The surface that this minibinder covers, on an anti-sigma factor antagonist from Sporomusaceae, is a largely helical patch of hydrophobic side chains bordered by charged ones. The binder is a 64-residue chain with three helices. All structures and outcomes described here are model-based predictions, and none has been tested experimentally.

Target sequence: MEVNKVGEITVVTILTRVDANSAKAVETKMSELLSGGTKKIVCNFSQNEYISSAGLRVFLSVLKTMRKSGGSIALCSLRPQVSEVFDMAGFIPLFTICDTADEAIQQLS

Starting binder: NPSAEKNYQKRPILRKKFPPLFPKLRKLIEKILNADDDGSEEAKEAYEEFEEVAEIVFELFEAL

Predicted structure:
Amino acid sequence: MEVNKVGEITVVTILTRVDANSAKAVETKMSELLSGGTKKIVCNFSQNEYISSAGLRVFLSVLKTMRKSGGSIALCSLRPQVSEVFDMAGFIPLFTICDTADEAIQQLS
Amino acid sequence: NPSAEKNYQKRPILRKKFPPLFPKLRKLIEKILNADDDGSEEAKEAYEEFEEVAEIVFELFEAL
Repeated sequence: MEVNKVGEITVVTILTRVDANSAKAVETKMSELLSGGTKKIVCNFSQNEYISSAGLRVFLSVLKTMRKSGGSIALCSLRPQVSEVFDMAGFIPLFTICDTADEAIQQLS
Repeated sequence: NPSAEKNYQKRPILRKKFPPLFPKLRKLIEKILNADDDGSEEAKEAYEEFEEVAEIVFELFEAL
């Protein structure tokens, strides 16, 4: 899972598949970034084709942690099938969601 | 987009056939986000229940 910095913003490229097995790796990486003091995160879904209920649990936990710390999170480049999963879970109104990583970076700047 | 239209039609069907599922997900999300203590047993149970209910919703969606 690739991590890049653009100024104060950490950009995380989400795995192609976030299933029950790989959701743990995503959780561990996000936890490391948050405990390291990261305040602004963009999650880039451009390569992501699938997310499980375990994966959604991870992002809900990250959202709560960011809200409690006064940080900000944005998601971008959700493919249609993944966007539908977020919608069914009731996540769309909870997150800042952008079409591109550049828009998400601008939103958090 | 034909794929997007198919998925759009499945959501009203799921809401009609299984009316408690989506409100339950929303209530679990609200409970999780509003809780003061993430380390409590109540918080852990709410996350686990969220994952279980979401899995049911996704499985029913795939079955349509």

The target's L56, L60, V85, M88, A89, F91 and L94 supply the nonpolar surface. Its R57 and K64 bring positive charge to one side, and its E84 and D87 bring negative charge to another. Each step mutates the reference, the best binder so far. Because the mutations come in groups, their individual effects can only be inferred.

## Step 1

F22I+I29Y+L33W alters three hydrophobic residues of binder helix 2. F22 rests on the target's M88, while I29 and L33 share its L60 and L94, among other partners. Our calculations indicate that the combination strongly disfavors complex formation, and the starting design remains the reference. No reliable binding geometry emerges. Two larger rings may crowd a surface fitted by aliphatic side chains.

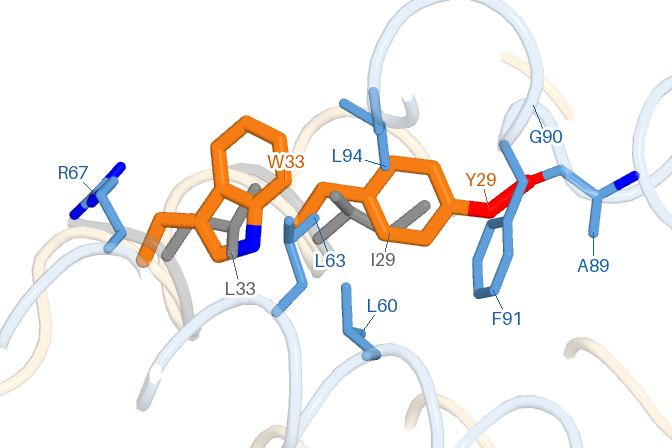
I29Y and L33W near the target's L60, F91 and L94, with old side chains gray, new ones orange and target residues blue. Dashes in these pictures mark polar contacts in a single prediction; some don't hold up in repeat predictions, and the text doesn't count them.

## Step 2

Consider F22V+E51Y+E55S. Binder F22 meets the target's M88, E51 forms a salt bridge with its R57, and E55 hydrogen-bonds to its S53. Predicted binding worsens greatly, and the set is dropped. S55 preserves the hydrogen bond, but V22 hardly reaches M88 and Y51 touches only the target's S53 and A54. Lost charge pairing and thinner hydrophobic cover are both plausible causes.

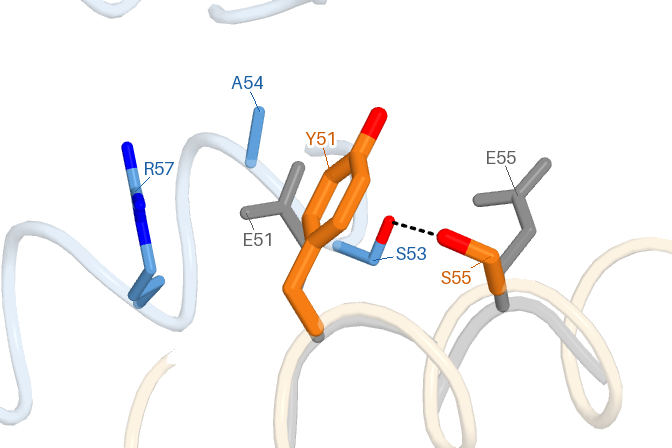
E51Y and E55S beside the target's S53, A54 and R57.

## Step 3

In K16R+I29L+E55G, binder K16 has no lasting partner, I29 lies against the target's L60, F91 and L94, and E55 bonds to its S53. Predicted affinity improves, and this becomes the reference. L29 keeps those partners and adds the target's G90, perhaps because leucine, branching farther from the backbone, fits better. R16 stays unengaged, and G55 gives up a hydrogen bond that appears dispensable.

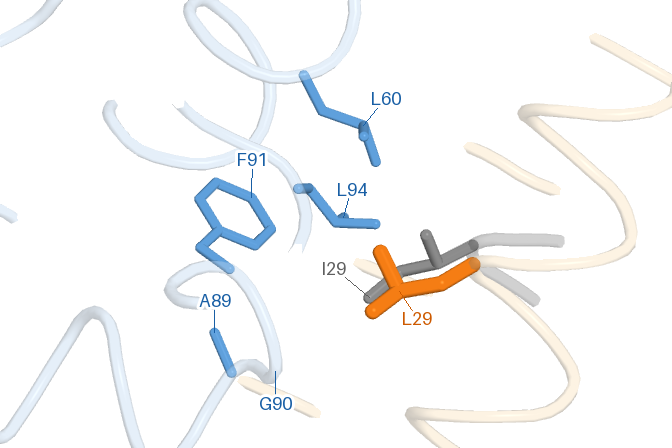
I29L among the target's L60, G90, F91 and L94.

## Step 4

L33F+D38R+E48K replaces binder L33, now on the target's L60 and L94; D38, paired with its K64 and K68; and E48, which grazes its R57. Per the model, binding moves downward, so the reference stands. F33 touches more of the target, but binder L29 loses the target's F91. R38 trades the salt bridges for a hydrogen bond to the target's S61, and K48 finds no partner. Positive charges probably suit this basic edge poorly.

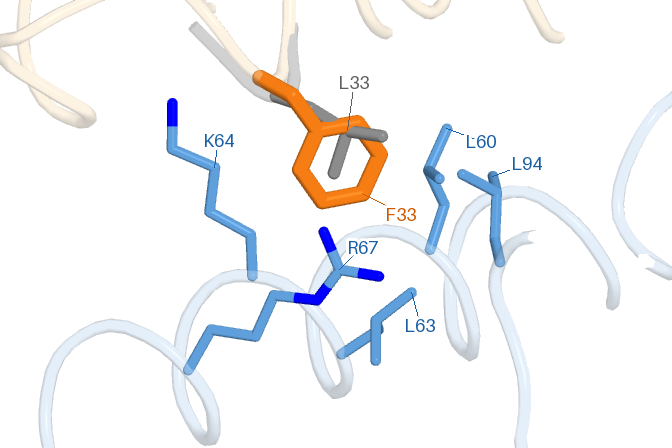
L33F beside the target's L60, L63, K64, R67 and L94.

## Step 5

L25Q+I32L+A35I changes binder L25, which skims the target's M88 and A89, and I32 and A35, whose backbones hydrogen-bond to its K64. I32 also meets the target's L60. The calculations weigh heavily against this complex, and the mutations are discarded. The binder cannot be placed with confidence. Glutamine may disturb the hydrophobic packing of helix 2, or isoleucine may strain the loop.

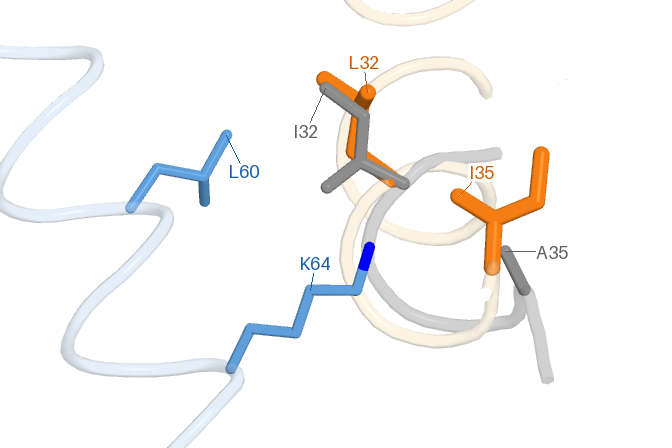
I32L and A35I near the target's L60 and K64.

## Step 6

Take L25Q+L33R+F58L. Binder L25 lies at the fringe of the interface, L33 covers the target's L60 and L94, and F58 spans its S53, L56, V85 and M88. Binding is expected to worsen sharply, and nothing is kept. Again no dependable arrangement appears. Two polar substitutions and the loss of a broad ring probably remove too much nonpolar surface.

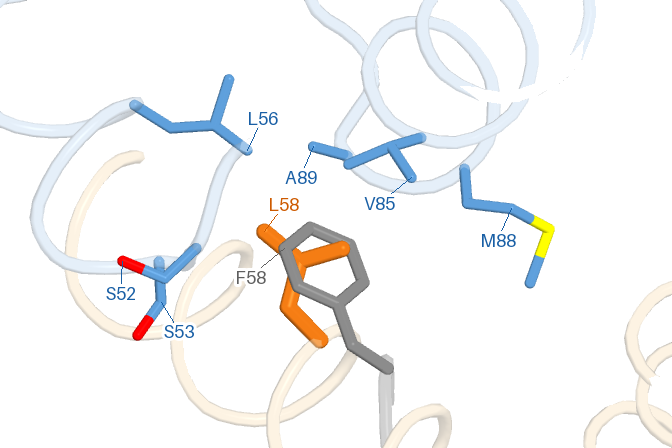
F58L against the target's S53, L56, V85 and M88.

## Step 7

I32L+D38V+F61K involves binder I32 on the target's L60, D38 paired with its K64 and K68, and F61 on its E84 and M88. Predicted affinity weakens greatly, leaving the reference unchanged. L32 keeps its contacts, but V38 cannot form salt bridges. K61 pairs with the target's E84, while binder R11 loses both that residue and M88. The new charge pair may merely displace an existing one.

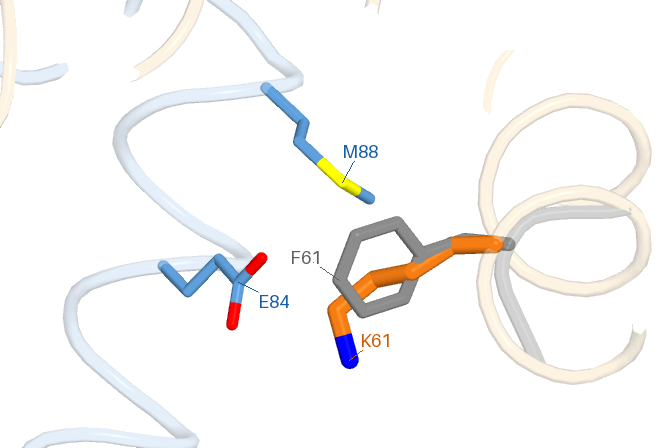
F61K beside the target's E84 and M88.

## Step 8

L29I+I32L+L33I swaps isomers at three binder positions around the target's L60. L29 also reaches the target's G90, F91 and L94. Modelled binding falls below that of the reference, which is retained. L32 and I33 keep their partners, but I29 holds only F91, and binder F50 loses L60. Branching thus seems to matter even at constant size, consistent with a preference for leucine at 29.

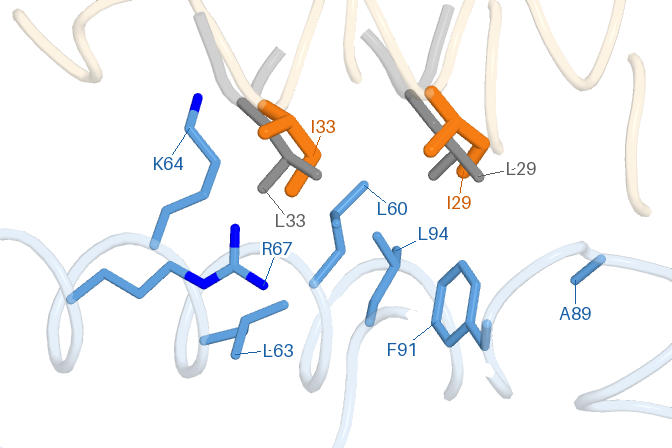
L29I and L33I near the target's L60, F91 and L94.

## Step 9

R11H+I32E+F50W alters binder R11, which bridges the target's E84 and D87; I32, on its L60; and F50, against its L56, R57, L60 and F91. Our calculations indicate that complex formation is strongly disfavored, and the set is rejected. With no trustworthy pose, the cause is open: histidine is short and mostly neutral, glutamate puts charge beside a leucine, and tryptophan may be too bulky.

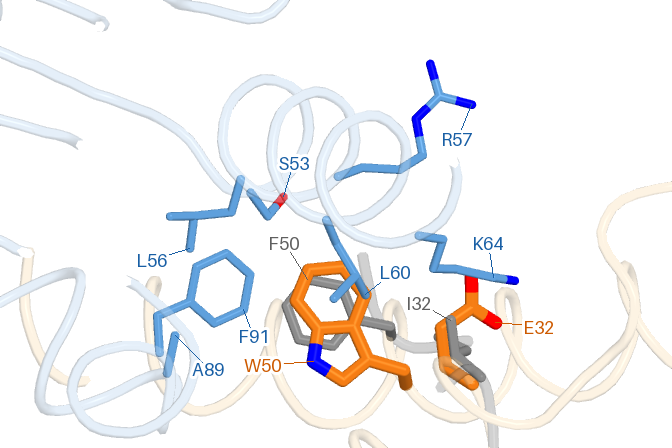
F50W and I32E near the target's L56, R57, L60, K64 and F91.

## Step 10

Consider R11T+L33Y+F61I. Binder R11 pairs with the target's E84 and D87, L33 meets its L60 and L94, and F61 covers its E84 and M88. Predicted binding becomes much worse, so the reference holds. T11 replaces the salt bridges with a hydrogen bond to E84, and I61 retains only M88. Y33 leaves L60 and bonds to the target's K64 and R67, which apparently cannot offset the losses.

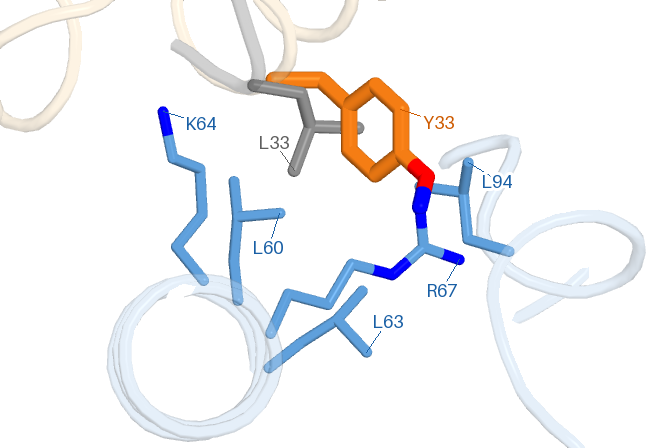
L33Y beside the target's L60, K64, R67 and L94.

## Step 11

In D36G+E51W+V57N, the backbone of binder D36 bonds to the target's K68, E51 pairs with its R57, and V57 brushes its M88. Computed affinity drops steeply, and the variant is set aside. No convincing complex forms. As in step 2, a ring replaces the acid at 51, though a looser loop or a polar residue at binder position 57 could also contribute.

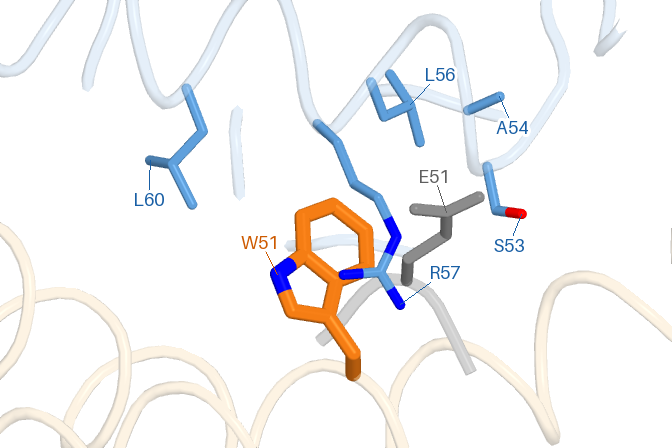
E51W near the target's S53, A54 and R57.

## Step 12

K27R+I32V+E48D makes conservative changes at binder K27, which has no regular partner; I32, on the target's L60 and K64; and E48, only just touching its R57. Per the model, binding moves upward, and this is the new reference. V32 preserves its contacts, R27 stays uninvolved, and D48 forms a salt bridge with R57. Binder D37 takes over the target's K64 from D38. The new charge pairing may explain the gain, despite slightly reduced hydrophobic contact elsewhere.

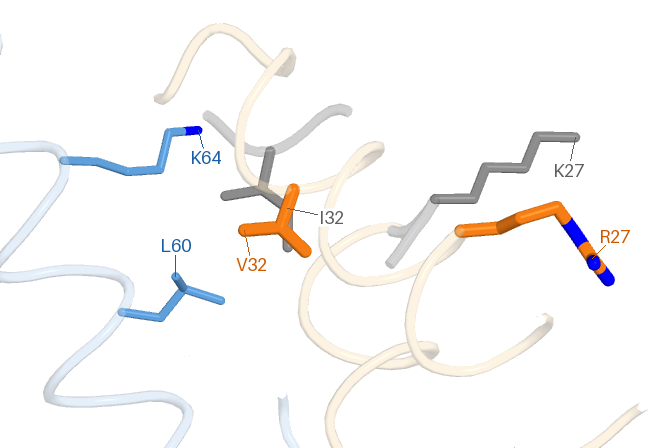
I32V and K27R, shown with the target's L60 and K64.

## Step 13

A4E+D38S+F61H changes binder A4 and D38, neither now steadily engaged, and F61, on the target's E84 and M88. The calculations disfavor this complex relative to the reference, and it is not kept. E4 reaches the target's P80, S38 remains free, and H61 holds only M88. A smaller, more polar ring probably covers this site less well.

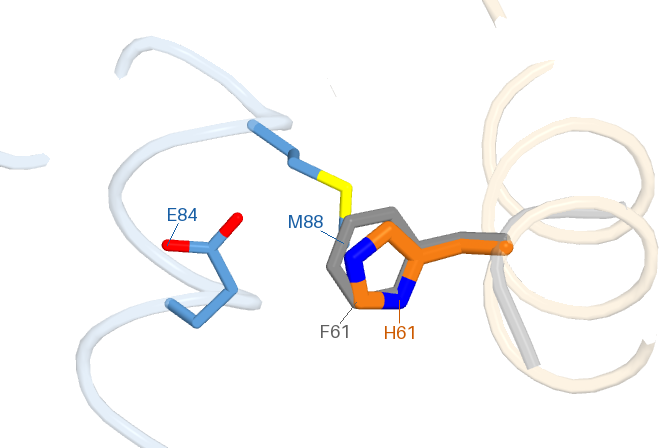
F61H beside the target's E84 and M88.

## Step 14

Take K17D+E41P+Y47E. Of these binder residues, only Y47 consistently meets the target, lying across its R57, L60 and S61. Binding is predicted to worsen markedly, and the reference stays. E47 gains a salt bridge to R57 but abandons L60 and S61, while binder R11 loses several contacts. The ring's coverage may be worth more than the charge, though proline could also distort helix 3.

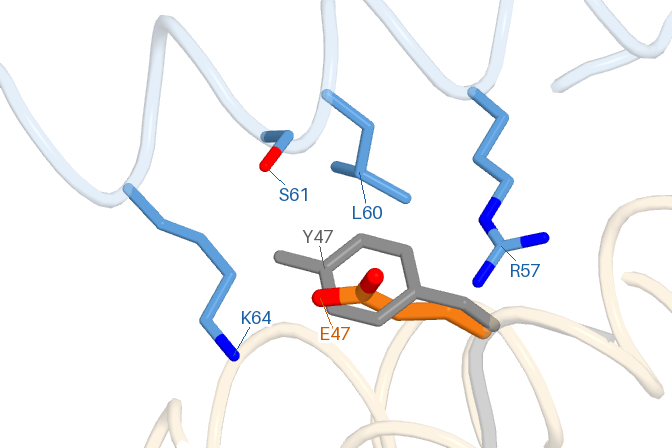
Y47E facing the target's R57, L60, S61 and K64.

## Step 15

Y47E+I56E+F61H replaces binder Y47, on the target's R57, L60 and S61; I56, which makes no lasting contact; and F61, on its E84 and M88. Predicted affinity is far weaker, and the set is discarded. E47 pairs with the target's R57 and K64, but binder A35 and D37 lose K64, and H61 keeps only M88. Once more, added salt bridges seem a poor exchange for aromatic packing.

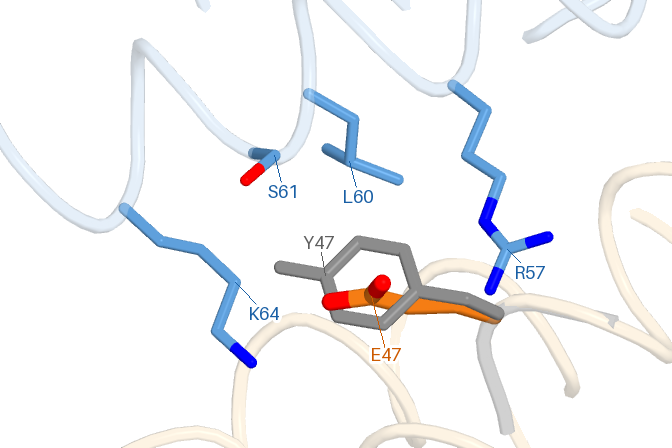
Y47E with the target's R57, L60, S61 and K64.

## Step 16

D48S+E51K+V57I changes binder D48 and E51, both paired with the target's R57, and V57, at the edge of its M88. Modelled binding moves far downward, and the reference is unchanged. No credible pose is found. Removing both acids and setting a lysine beside the target's arginine probably turns attraction into repulsion.

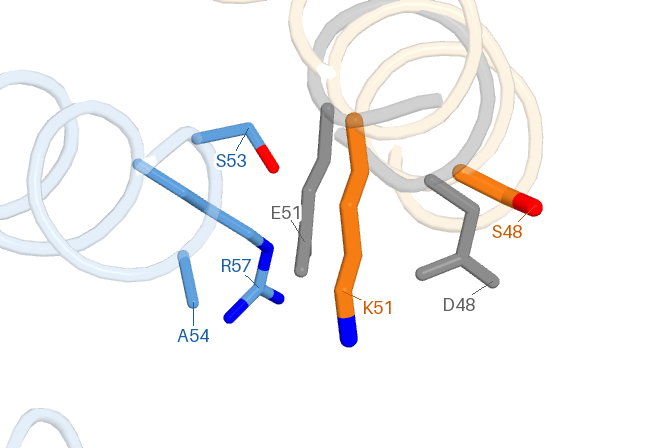
E51K and D48S near the target's S53, A54 and R57.

## Step 17

R11P+L33P+A35S alters binder R11, on the target's E84, D87 and M88; L33, on its L94; and A35, whose backbone bonds to its K64. Our calculations indicate that complex formation is heavily disfavored, and none of these is adopted. The binder's placement is uncertain. Prolines likely disrupt helices 1 and 2, besides removing side chains that engage the target.

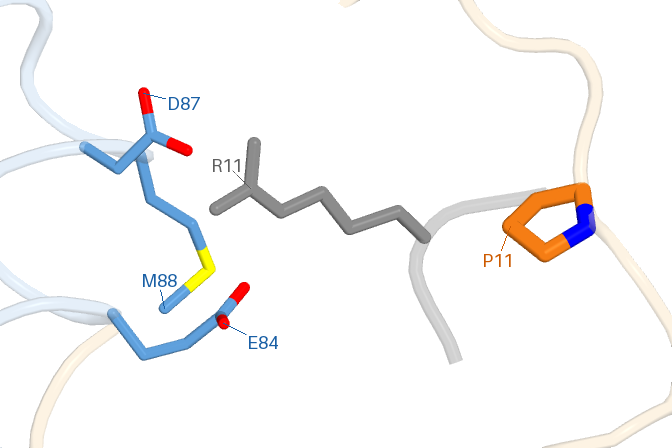
R11P near the target's E84, D87 and M88, with the variant laid onto the earlier design's pose.

## What the target wants

The best design is that of step 12, carrying K16R+K27R+I29L+I32V+E48D+E55G. It has a confidently modelled interface and is predicted to bind better than the starting design.

Final binder: NPSAEKNYQKRPILRRKFPPLFPKLRRLLEKVLNADDDGSEEAKEAYDEFEEVAGIVFELFEAL

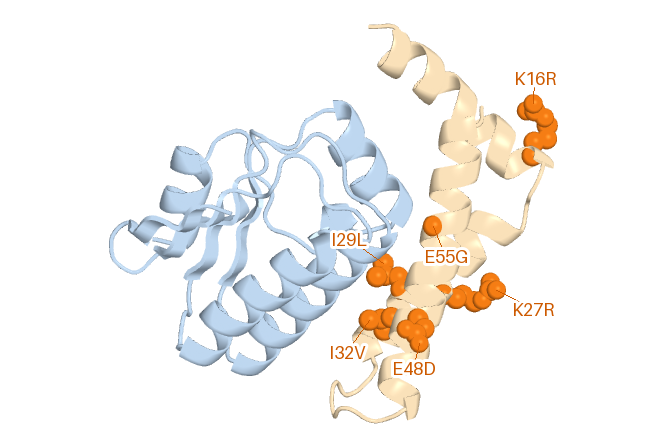
The whole final complex, with the target pale blue, the binder pale orange and side chains that differ from the start as orange spheres.

Over the target's L60, F91 and L94, the predictions favor modest aliphatic side chains: the binder's L29, V32 and L33. They also favor keeping the binder's aromatics, with Y47 and F50 against the target's L60, and F22, F58 and F61 around its M88.

At the borders, the predictions favor complementary charge. Binder D48 and E51 face the target's R57, binder D37 meets its K64, and binder R11 spans its E84 and D87. Backbone hydrogen bonds from binder positions 32 and 35 also hold the target's K64.

With the caution that no mutation is isolated, the predictions argue against larger rings at binder positions 29, 33 and 50, positive charge facing the target's R57 or K64, polar replacements for hydrophobic residues, and prolines within helices. They particularly discourage giving up an aromatic contact to gain a salt bridge.